Nanobody substitutions against a rhodanese-like protein

A tyrosine on a surface loop is the landmark of this site, with an isoleucine beside it and a helix bearing an arginine close by. The target is a rhodanese-like domain-containing protein from a Saprospiraceae bacterium, possibly just one domain of it, and the binder is a 114-residue nanobody. All structures and binding outcomes here were computed, and none was measured in an assay.

Target sequence: MRFLFSFFIIFVLFSCKNNVADTVITDQHQQSERQITTNEPITKNIEADEAKKMLESNPDIMVLDVRTPEETNQGILQKAIIIDIYDPGFNAKIDQLDKEKTYIVYCAAGGRSATACQMMTEKGFKKLYNLSGGYRAWNK

Starting nanobody: QVQLVESGGGLVQVGGSLRLSCVVSGSISRFLLVGWYRQAPGKRREMVADININGIADYAGSVKGRFTISRDNAKKTSYLQMNNVKPEDTGVYYCRLLGGDHYWGQGTQVTVSS

Folding the sequences together gives this model.
């Protein structure tokens, strides 16, 4: 697991300079720094029951299946996007996804999808849920 | 440069056991997902098992309960313990690493005999 803390290159004072264009530039610099420190991506494990409730409540939530074709030919979660984590084109296909949307990411048992979430977090995805127990837990 | 070298293949009797090893050489911090694939004659290469950096493993249905995948992150090594082998387990076994890029080993032959 690797978290690279980027250098905070843009830094200025937070004080009340409160007038004119000079103040606006300074405030934007400070606001950017504060936002950077609070803007970490969220990845968490979620159980099947809660994932089902989330999908019922918000149909805009995306579902990502990272399993092999042999597995997905046996069935997928409704409307899942299929991108096999072992596909050489995985990174390029993930880069085409909307990073501002919320994703529930799953595989058969939760291991591959946890890895996919880590890779997607590094690519700037904002909100990721790893389906604990994967497809197998969903169908029980 | 990252290289994967499989070992431990060979002839094994039906019902027997065999342990495959995959040693990853090279300077990597991205030993994220290690898997074992196999290819029987005339068939596509198929996933057998994989294991992520936190030790969460998954298995193809045909080997679950008989095979165990493990990893030693300090030695940059993955193992596939094959127990109660069956004739359909015959094939070339390949190690695969996902660590930013995709890497394959050269494969090691496993032959299950009656």
């Amino acid at each position: 697991m690797r978290f690279l803390f980027s250098f905070f290159i843009i830094f200025v004072l937070f004080s009340c300079k409160n007038n004119v264009a000079d103040t606006v530039i300074t405030d934007q610099h400070q606001q950017s720094e504060r936002q950077i420190t609070t803007n970490e991506p969220i990845t968490k494990n979620i159980e099947a029951d809660e994932a089902k409730k989330m999908l019922e409540s918000n149909p805009d939530i995306m579902v990502l299946d990272v399993r092999t074709p042999e597995e997905t030919n046996q069935g997928i979660l409704q409307k899942a996007i299929i991108i096999d984590i072992y596909d050489p084109g995985f990174n390029a296909k993930i880069d085409q996804l909307d990073k501002e949307k919320t994703y529930i990411v799953y595989c058969a048992a939760g291991g591959r999808s946890a890895t996919a979430c880590q890779m997607m977090t590094e690519k700037g995805f904002k909100k990721l849920y790893n389906l604990s127990g994967g497809y197998r837990a969903w169908n029980k | 440069q990252v290289q994967l070298v499989e070992s431990g293949g060979g002839l094994v009797q039906v019902g027997g056991s065999l342990r495959l090893s995959c040693v990853v050489s090279g300077s990597i911090s991205r030993f994220l997902l290690v898997g074992w694939y196999r290819q029987a004659p005339g068939k596509r290469r198929e996933m057998v098992a994989d294991i992520n950096i936190n030790g969460i493993a998954d298995y193809a249905g045909s080997v679950k309960g008989r095979f165990t995948i493990s990893r030693d992150n300090a030695k940059k090594t993955s193992y596939l313990q094959m127990n109660n082998v069956k004739p359909e387990d015959t094939g070339v076994y390949y190690c695969r690493l996902l660590g930013g890029d995709h890497y394959w080993g050269q494969g090691t032959q496993v032959t299950v005999s009656s």

Numbering runs sequentially along each chain and follows no antibody scheme. In the starting model, the nanobody's Leu33, Asp50, Arg96 and His102 gathered around the target's Tyr86, while its Asp50 and Asp58 formed salt bridges with the target's Arg112. Each mutant was made from the working design, the best so far, and compared with it.

1. Asp58 to Tyr, in CDR2, was expected to reduce affinity sharply. The aspartate had formed salt bridges with the target's Arg112 and Arg136, although it also lay near the like charge of the target's Glu71. The mutant could not be docked reliably, so the ring had no contacts to assess. In this sequence context, the tyrosine apparently did not make up for the lost charge pairing.

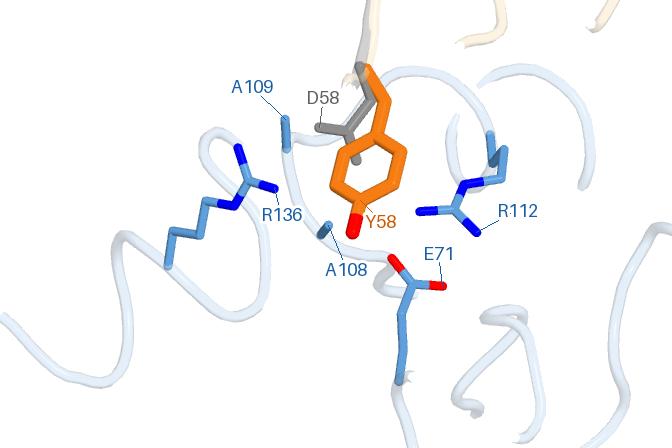
Asp58 to Tyr, laid onto the earlier pose near the target's Glu71, Arg112 and Arg136, with the old side chain gray, the new one orange and target residues blue. Throughout, dashed lines are the polar contacts of just the one model drawn; only those that persist from model to model count as bonds in the text.

2. With Leu98 to Met, in CDR3, predicted affinity fell steeply. The leucine had rested against the target's Ile85 and Met119, and the mutant had no dependable binding mode. Methionine is also hydrophobic, so this patch may need the compact, branched shape of leucine as well as its nonpolar character.

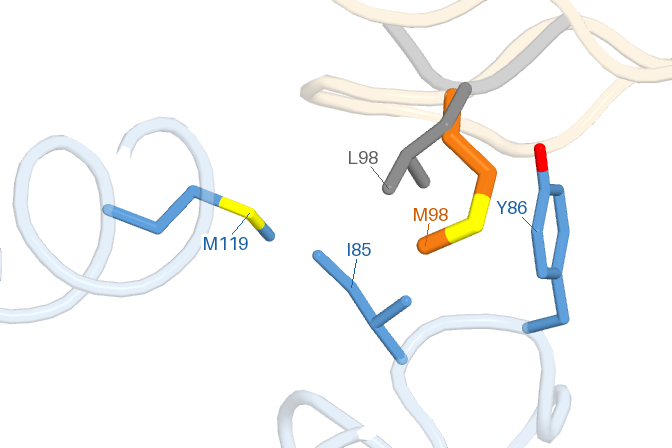
Leu98 to Met, with the target's Ile85, Tyr86 and Met119.

3. Leu33 to Phe, in CDR1, made the nanobody far less likely to bind, by the model. The leucine had touched the target's Ile85, Tyr86 and Arg112, bridging loop and helix. No convincing complex emerged with phenylalanine, whose broad, rigid ring may not fit the space between them.

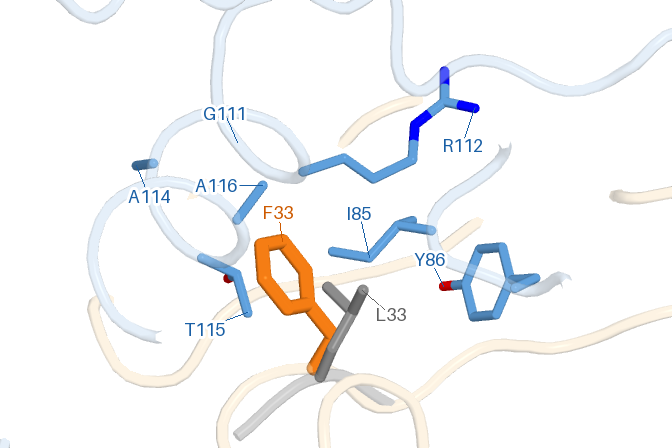
Leu33 to Phe, laid onto the earlier pose among the target's Ile85, Tyr86, Arg112 and Thr115.

4. Asp58 to Asn brought a large drop in predicted affinity. Asparagine has nearly the shape of aspartate but no charge, so it cannot form the salt bridges to the target's Arg112 and Arg136. The mutant's placement was uncertain, which suggests that this version of the interface relied on the charge.

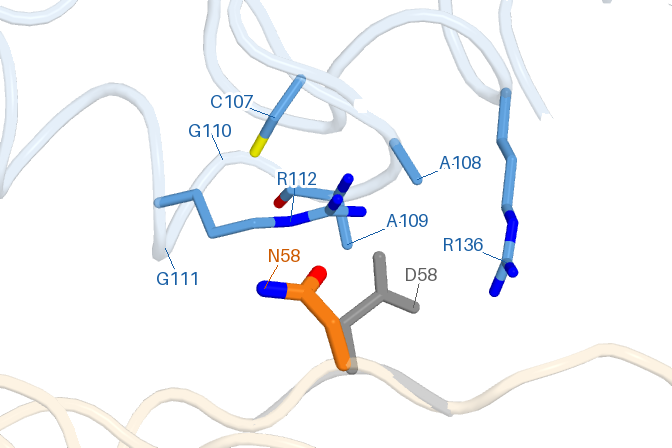
Asp58 to Asn, laid onto the earlier pose near the target's Ala109, Arg112 and Arg136.

5. Asp50 to Tyr, in CDR2, was expected to reduce affinity greatly. The aspartate had packed against the target's Tyr86 and Arg112, hydrogen bonding to the first and forming a salt bridge with the second. No reliable complex was found for the mutant. A bulky neutral ring probably cannot replace a small carboxylate that serves both partners.

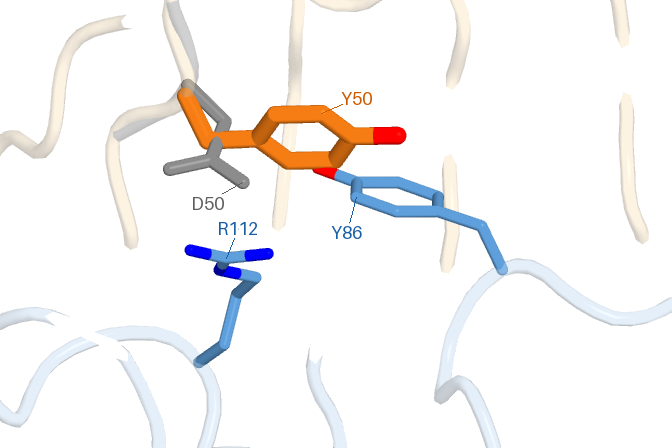
Asp50 to Tyr, laid onto the earlier pose beside the target's Tyr86 and Arg112.

6. Predicted affinity fell a long way with Leu33 to Gly. Glycine leaves no side chain to meet the target's Ile85, Tyr86 and Arg112, and the model could not settle on an orientation. The substitution presumably left a cavity in the middle of the interface and may also have loosened the backbone.

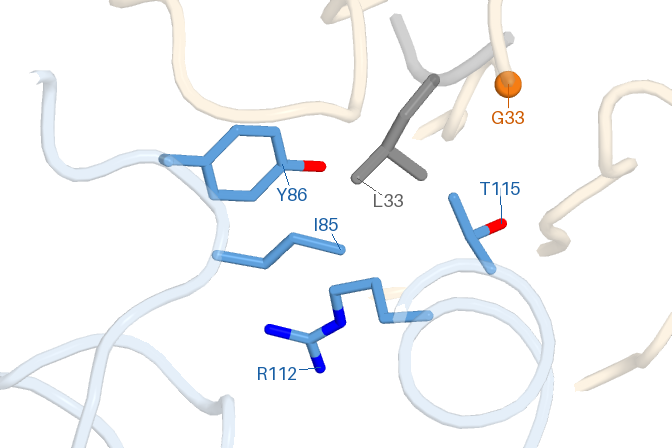
Leu33 to Gly, with the target's Ile85, Tyr86, Arg112 and Thr115.

7. Gly35 to Leu, at the end of CDR1, left the nanobody much less likely to bind, by the model. The glycine had made no consistent contact with the target, and the mutant gave no trustworthy complex, so contacts do not explain the result. One possibility is that the added side chain crowded neighbouring nanobody residues.

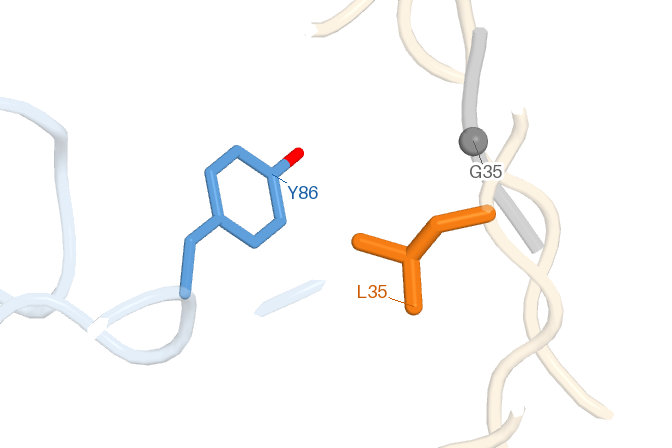
Gly35 to Leu, with the target's Tyr86.

8. For Leu33 to Thr, the predicted loss of affinity was large. Threonine is shorter and more polar than the leucine that had reached the target's Ile85, Tyr86 and Arg112, and the mutant could not be placed with confidence. Together with the phenylalanine and glycine results, this pointed to a need for a medium-sized aliphatic side chain.

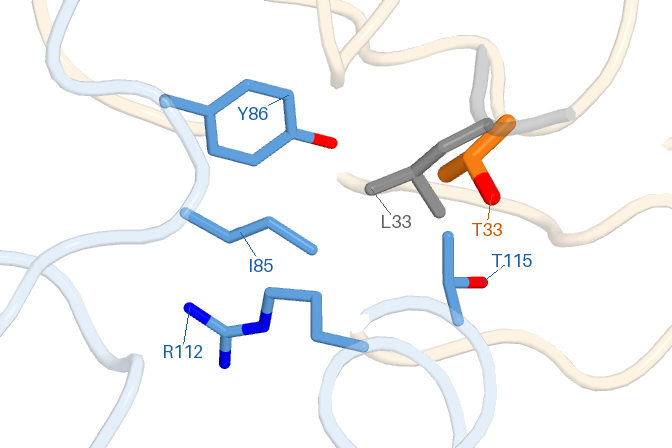
Leu33 to Thr, laid onto the earlier pose among the target's Ile85, Tyr86, Arg112 and Thr115.

9. Tyr59 to Glu, in CDR2, was expected to enhance affinity, and the mutant became the working design. Both residues hydrogen bonded to the target's Arg136 through their own backbone, and the glutamate added no direct contact. Elsewhere, the nanobody's Leu33 gained contact with the target's Thr115, and its Met47 with the target's Tyr86. The benefit may have come from slightly different seating, or from extra negative charge facing an arginine-bearing surface.

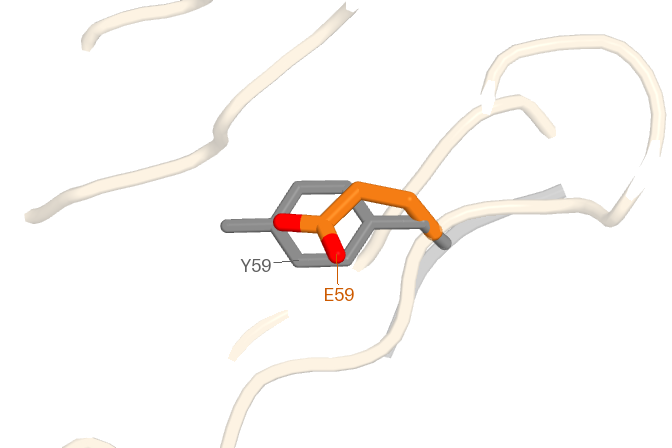
Tyr59 to Glu, with no target residue close enough to be drawn.

10. Leu98 to Glu sent predicted affinity sharply down. In the working design the leucine lay against the target's Ile85, whereas the mutant had no well-defined position on the target. Burying a carboxylate against a hydrophobic patch is costly, and like methionine, glutamate lacks leucine's branched nonpolar tip.

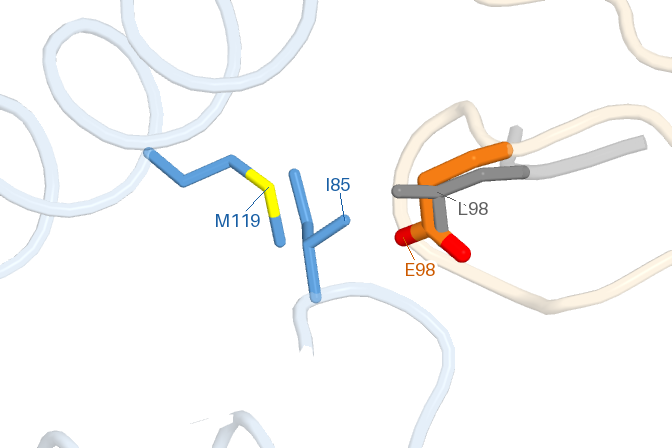
Leu98 to Glu, with the target's Ile85 and Met119.

11. Asp58 to Tyr, now made alongside Glu59, raised predicted affinity and was carried forward. The salt bridges to the target's Arg112 and Arg136 went, but so did the close approach of like charges at the target's Glu71. The tyrosine hydrogen bonded to that glutamate and packed against the target's Ala108 and Arg136. This mutant differed from the first only at position 59, so the value of the ring depended on its neighbour. Perhaps Glu59 supplied enough local negative charge to make the aspartate dispensable.

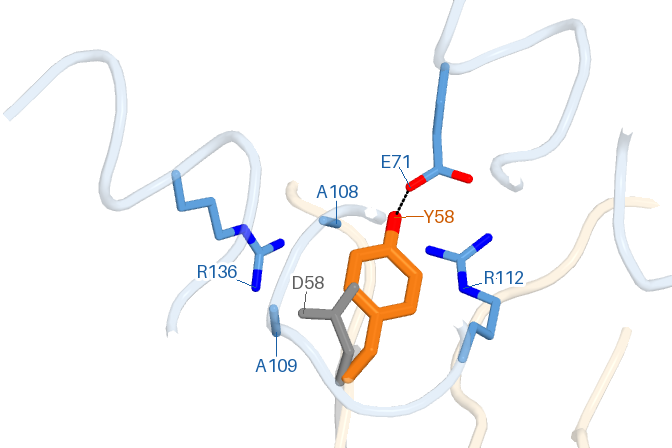
Asp58 to Tyr, with the target's Glu71, Ala108, Ala109, Arg112 and Arg136.

12. Asp50 to Leu was expected to reduce affinity severely. Leucine is close to aspartate in shape, but it can neither hydrogen bond to the target's Tyr86 nor pair with the target's Arg112. The model found no secure pose. Since tyrosine had fared similarly here, the carboxylate itself was probably what mattered.

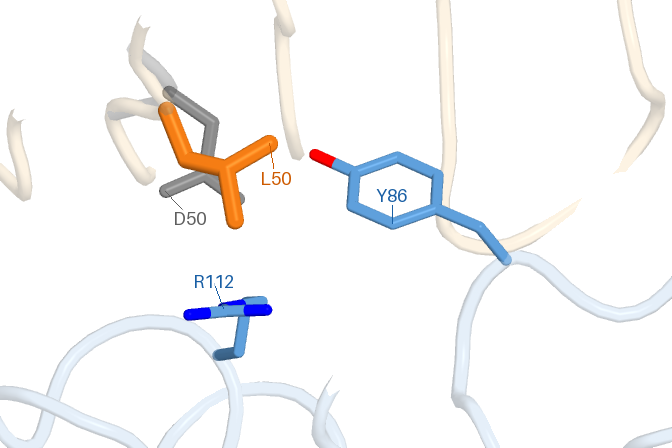
Asp50 to Leu, laid onto the earlier pose beside the target's Tyr86 and Arg112.

13. Ile53 to Ser in CDR2 and His102 to Leu in CDR3 together made binding more likely, by the model, and both entered the working design. Position 53 had no lasting target contact before or after. Leu102 kept the histidine's contact with the target's Tyr86 and also reached Pro88, a natural partner for an aliphatic side chain. The nanobody's Leu98 regained contact with the target's Met119. Broader nonpolar packing is a plausible explanation, but neither substitution was tested alone, so neither can be given the credit.

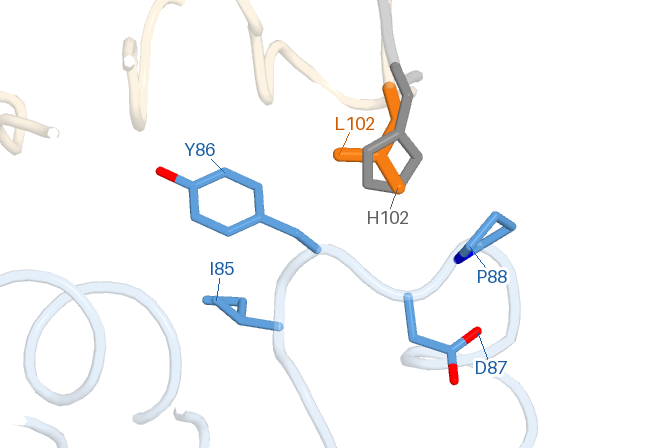
His102 to Leu, with the target's Ile85, Tyr86, Asp87 and Pro88.

14. Predicted affinity dropped heavily with Asn52 to Gly, in CDR2. The asparagine had packed on the target's Gly111 and hydrogen bonded to its backbone, whereas glycine made no persistent contact. The nanobody's Ile56 picked up the target's Ala109 and Gly110, but its Tyr58 lost the target's Ala109 and its Leu98 lost the target's Met119. The asparagine seems to have held the nanobody in register against the helix.

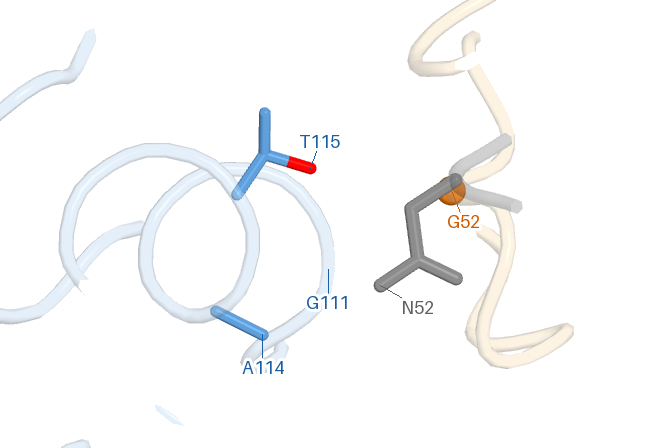
Asn52 to Gly, with the target's Gly111, Ala114 and Thr115.

15. Arg30 to His in CDR1, combined with Ile56 to His in CDR2, was expected to reduce affinity. Arg30 had by then formed a salt bridge with the target's Glu122, and His30 made no stable contact. Ile56 had touched the target's Gly111, while His56 spread across Ala109, Gly110 and Gly111 and hydrogen bonded to the Ala109 backbone. The nanobody's Tyr58 meanwhile lost its contact with that alanine. The missing salt bridge may have outweighed the new contacts, but the two effects could not be separated.

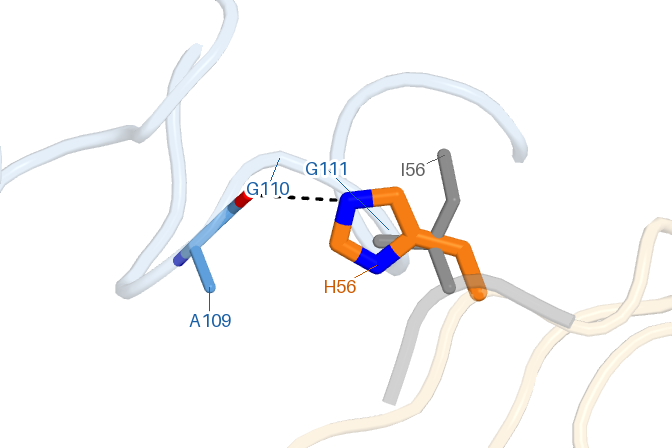
Ile56 to His, with the target's Ala109, Gly110 and Gly111.

16. Tyr58 to Arg made the nanobody much less likely to bind, by the model. The tyrosine had hydrogen bonded to the target's Glu71 and lain against its Ala108, Ala109 and Arg136. No credible complex was obtained with arginine. Although it could in principle pair with the target's Glu71, it would bring positive charge near the target's Arg112 and Arg136, and repulsion is a likely explanation.

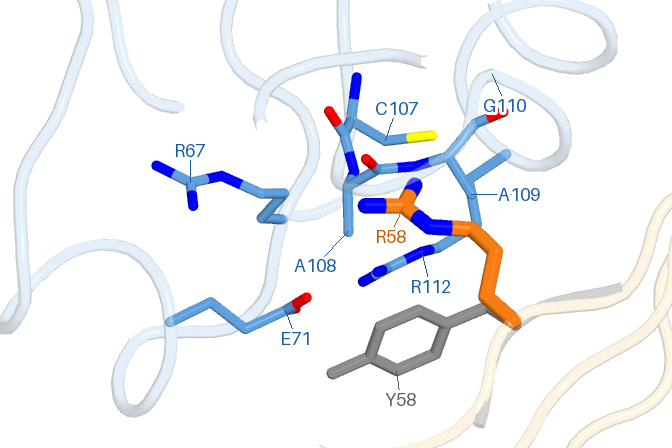
Tyr58 to Arg, laid onto the earlier pose near the target's Arg67, Glu71, Ala109 and Arg112.

17. Asn52 to Arg caused a steep fall in predicted affinity. The short amide had fitted against the backbone of the target's Gly111, and the mutant could not be positioned reliably. Arginine is probably too long to reproduce that hydrogen bond, and its charge would lie near the target's Arg112.

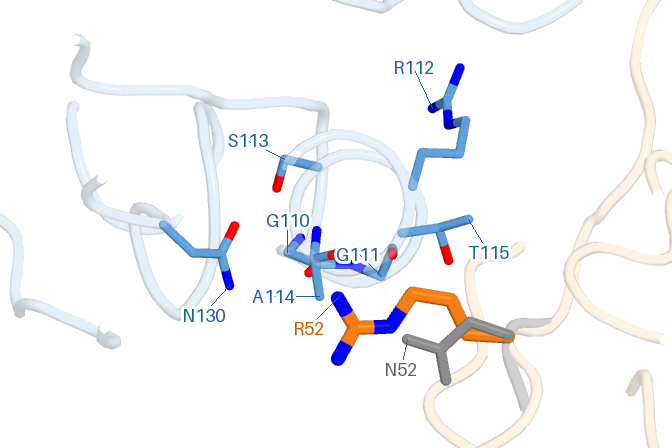
Asn52 to Arg, laid onto the earlier pose near the target's Gly110, Gly111, Arg112 and Thr115.

The best design overall was mutant 13, carrying Ile53 to Ser, Asp58 to Tyr, Tyr59 to Glu and His102 to Leu. Its predicted affinity was far above that of the starting nanobody, and its interface was modelled with confidence.

Final nanobody: QVQLVESGGGLVQVGGSLRLSCVVSGSISRFLLVGWYRQAPGKRREMVADINSNGIAYEAGSVKGRFTISRDNAKKTSYLQMNNVKPEDTGVYYCRLLGGDLYWGQGTQVTVSS

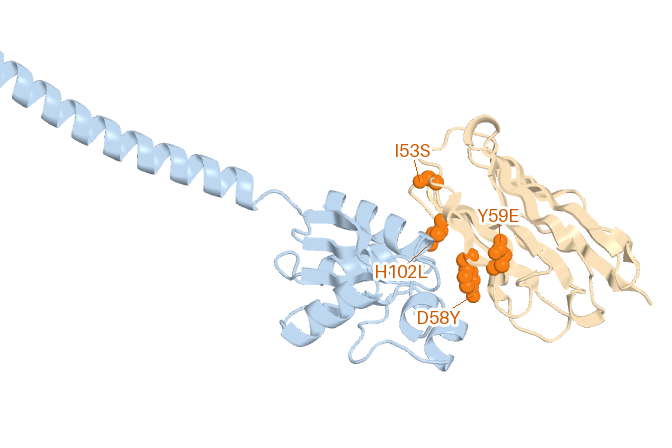
The whole final complex, with the target pale blue, the nanobody pale orange and the side chains that differ from the start as orange spheres.

The predictions favor a binder that encloses the target's Tyr86 and engages the neighbouring helix. Nanobody positions 33, 50, 52 and 98 appear to carry that interface. Leucine suits position 33, against the target's Ile85, Tyr86, Arg112 and Thr115, and position 98, against its Ile85 and Met119. Aspartate suits position 50, between the target's Tyr86 and Arg112, and asparagine suits position 52, at the backbone of the target's Gly111. The nanobody's Arg96 also bonded to the backbone of the target's Tyr86, though it was never varied.

Around this core, the predictions favor glutamate at nanobody position 59 and, with it in place, tyrosine at 58 to reach the target's Glu71. Leu102, against the target's Pro88, and Arg30, paired with the target's Glu122, are reasonable to keep, although each was tested only alongside another substitution. The models argue against resizing or reshaping the two core leucines or making them polar, removing the charge at 50, shrinking or lengthening the side chain at 52, adding bulk at 35, and placing positive charge at 52 or 58 near the target's arginines.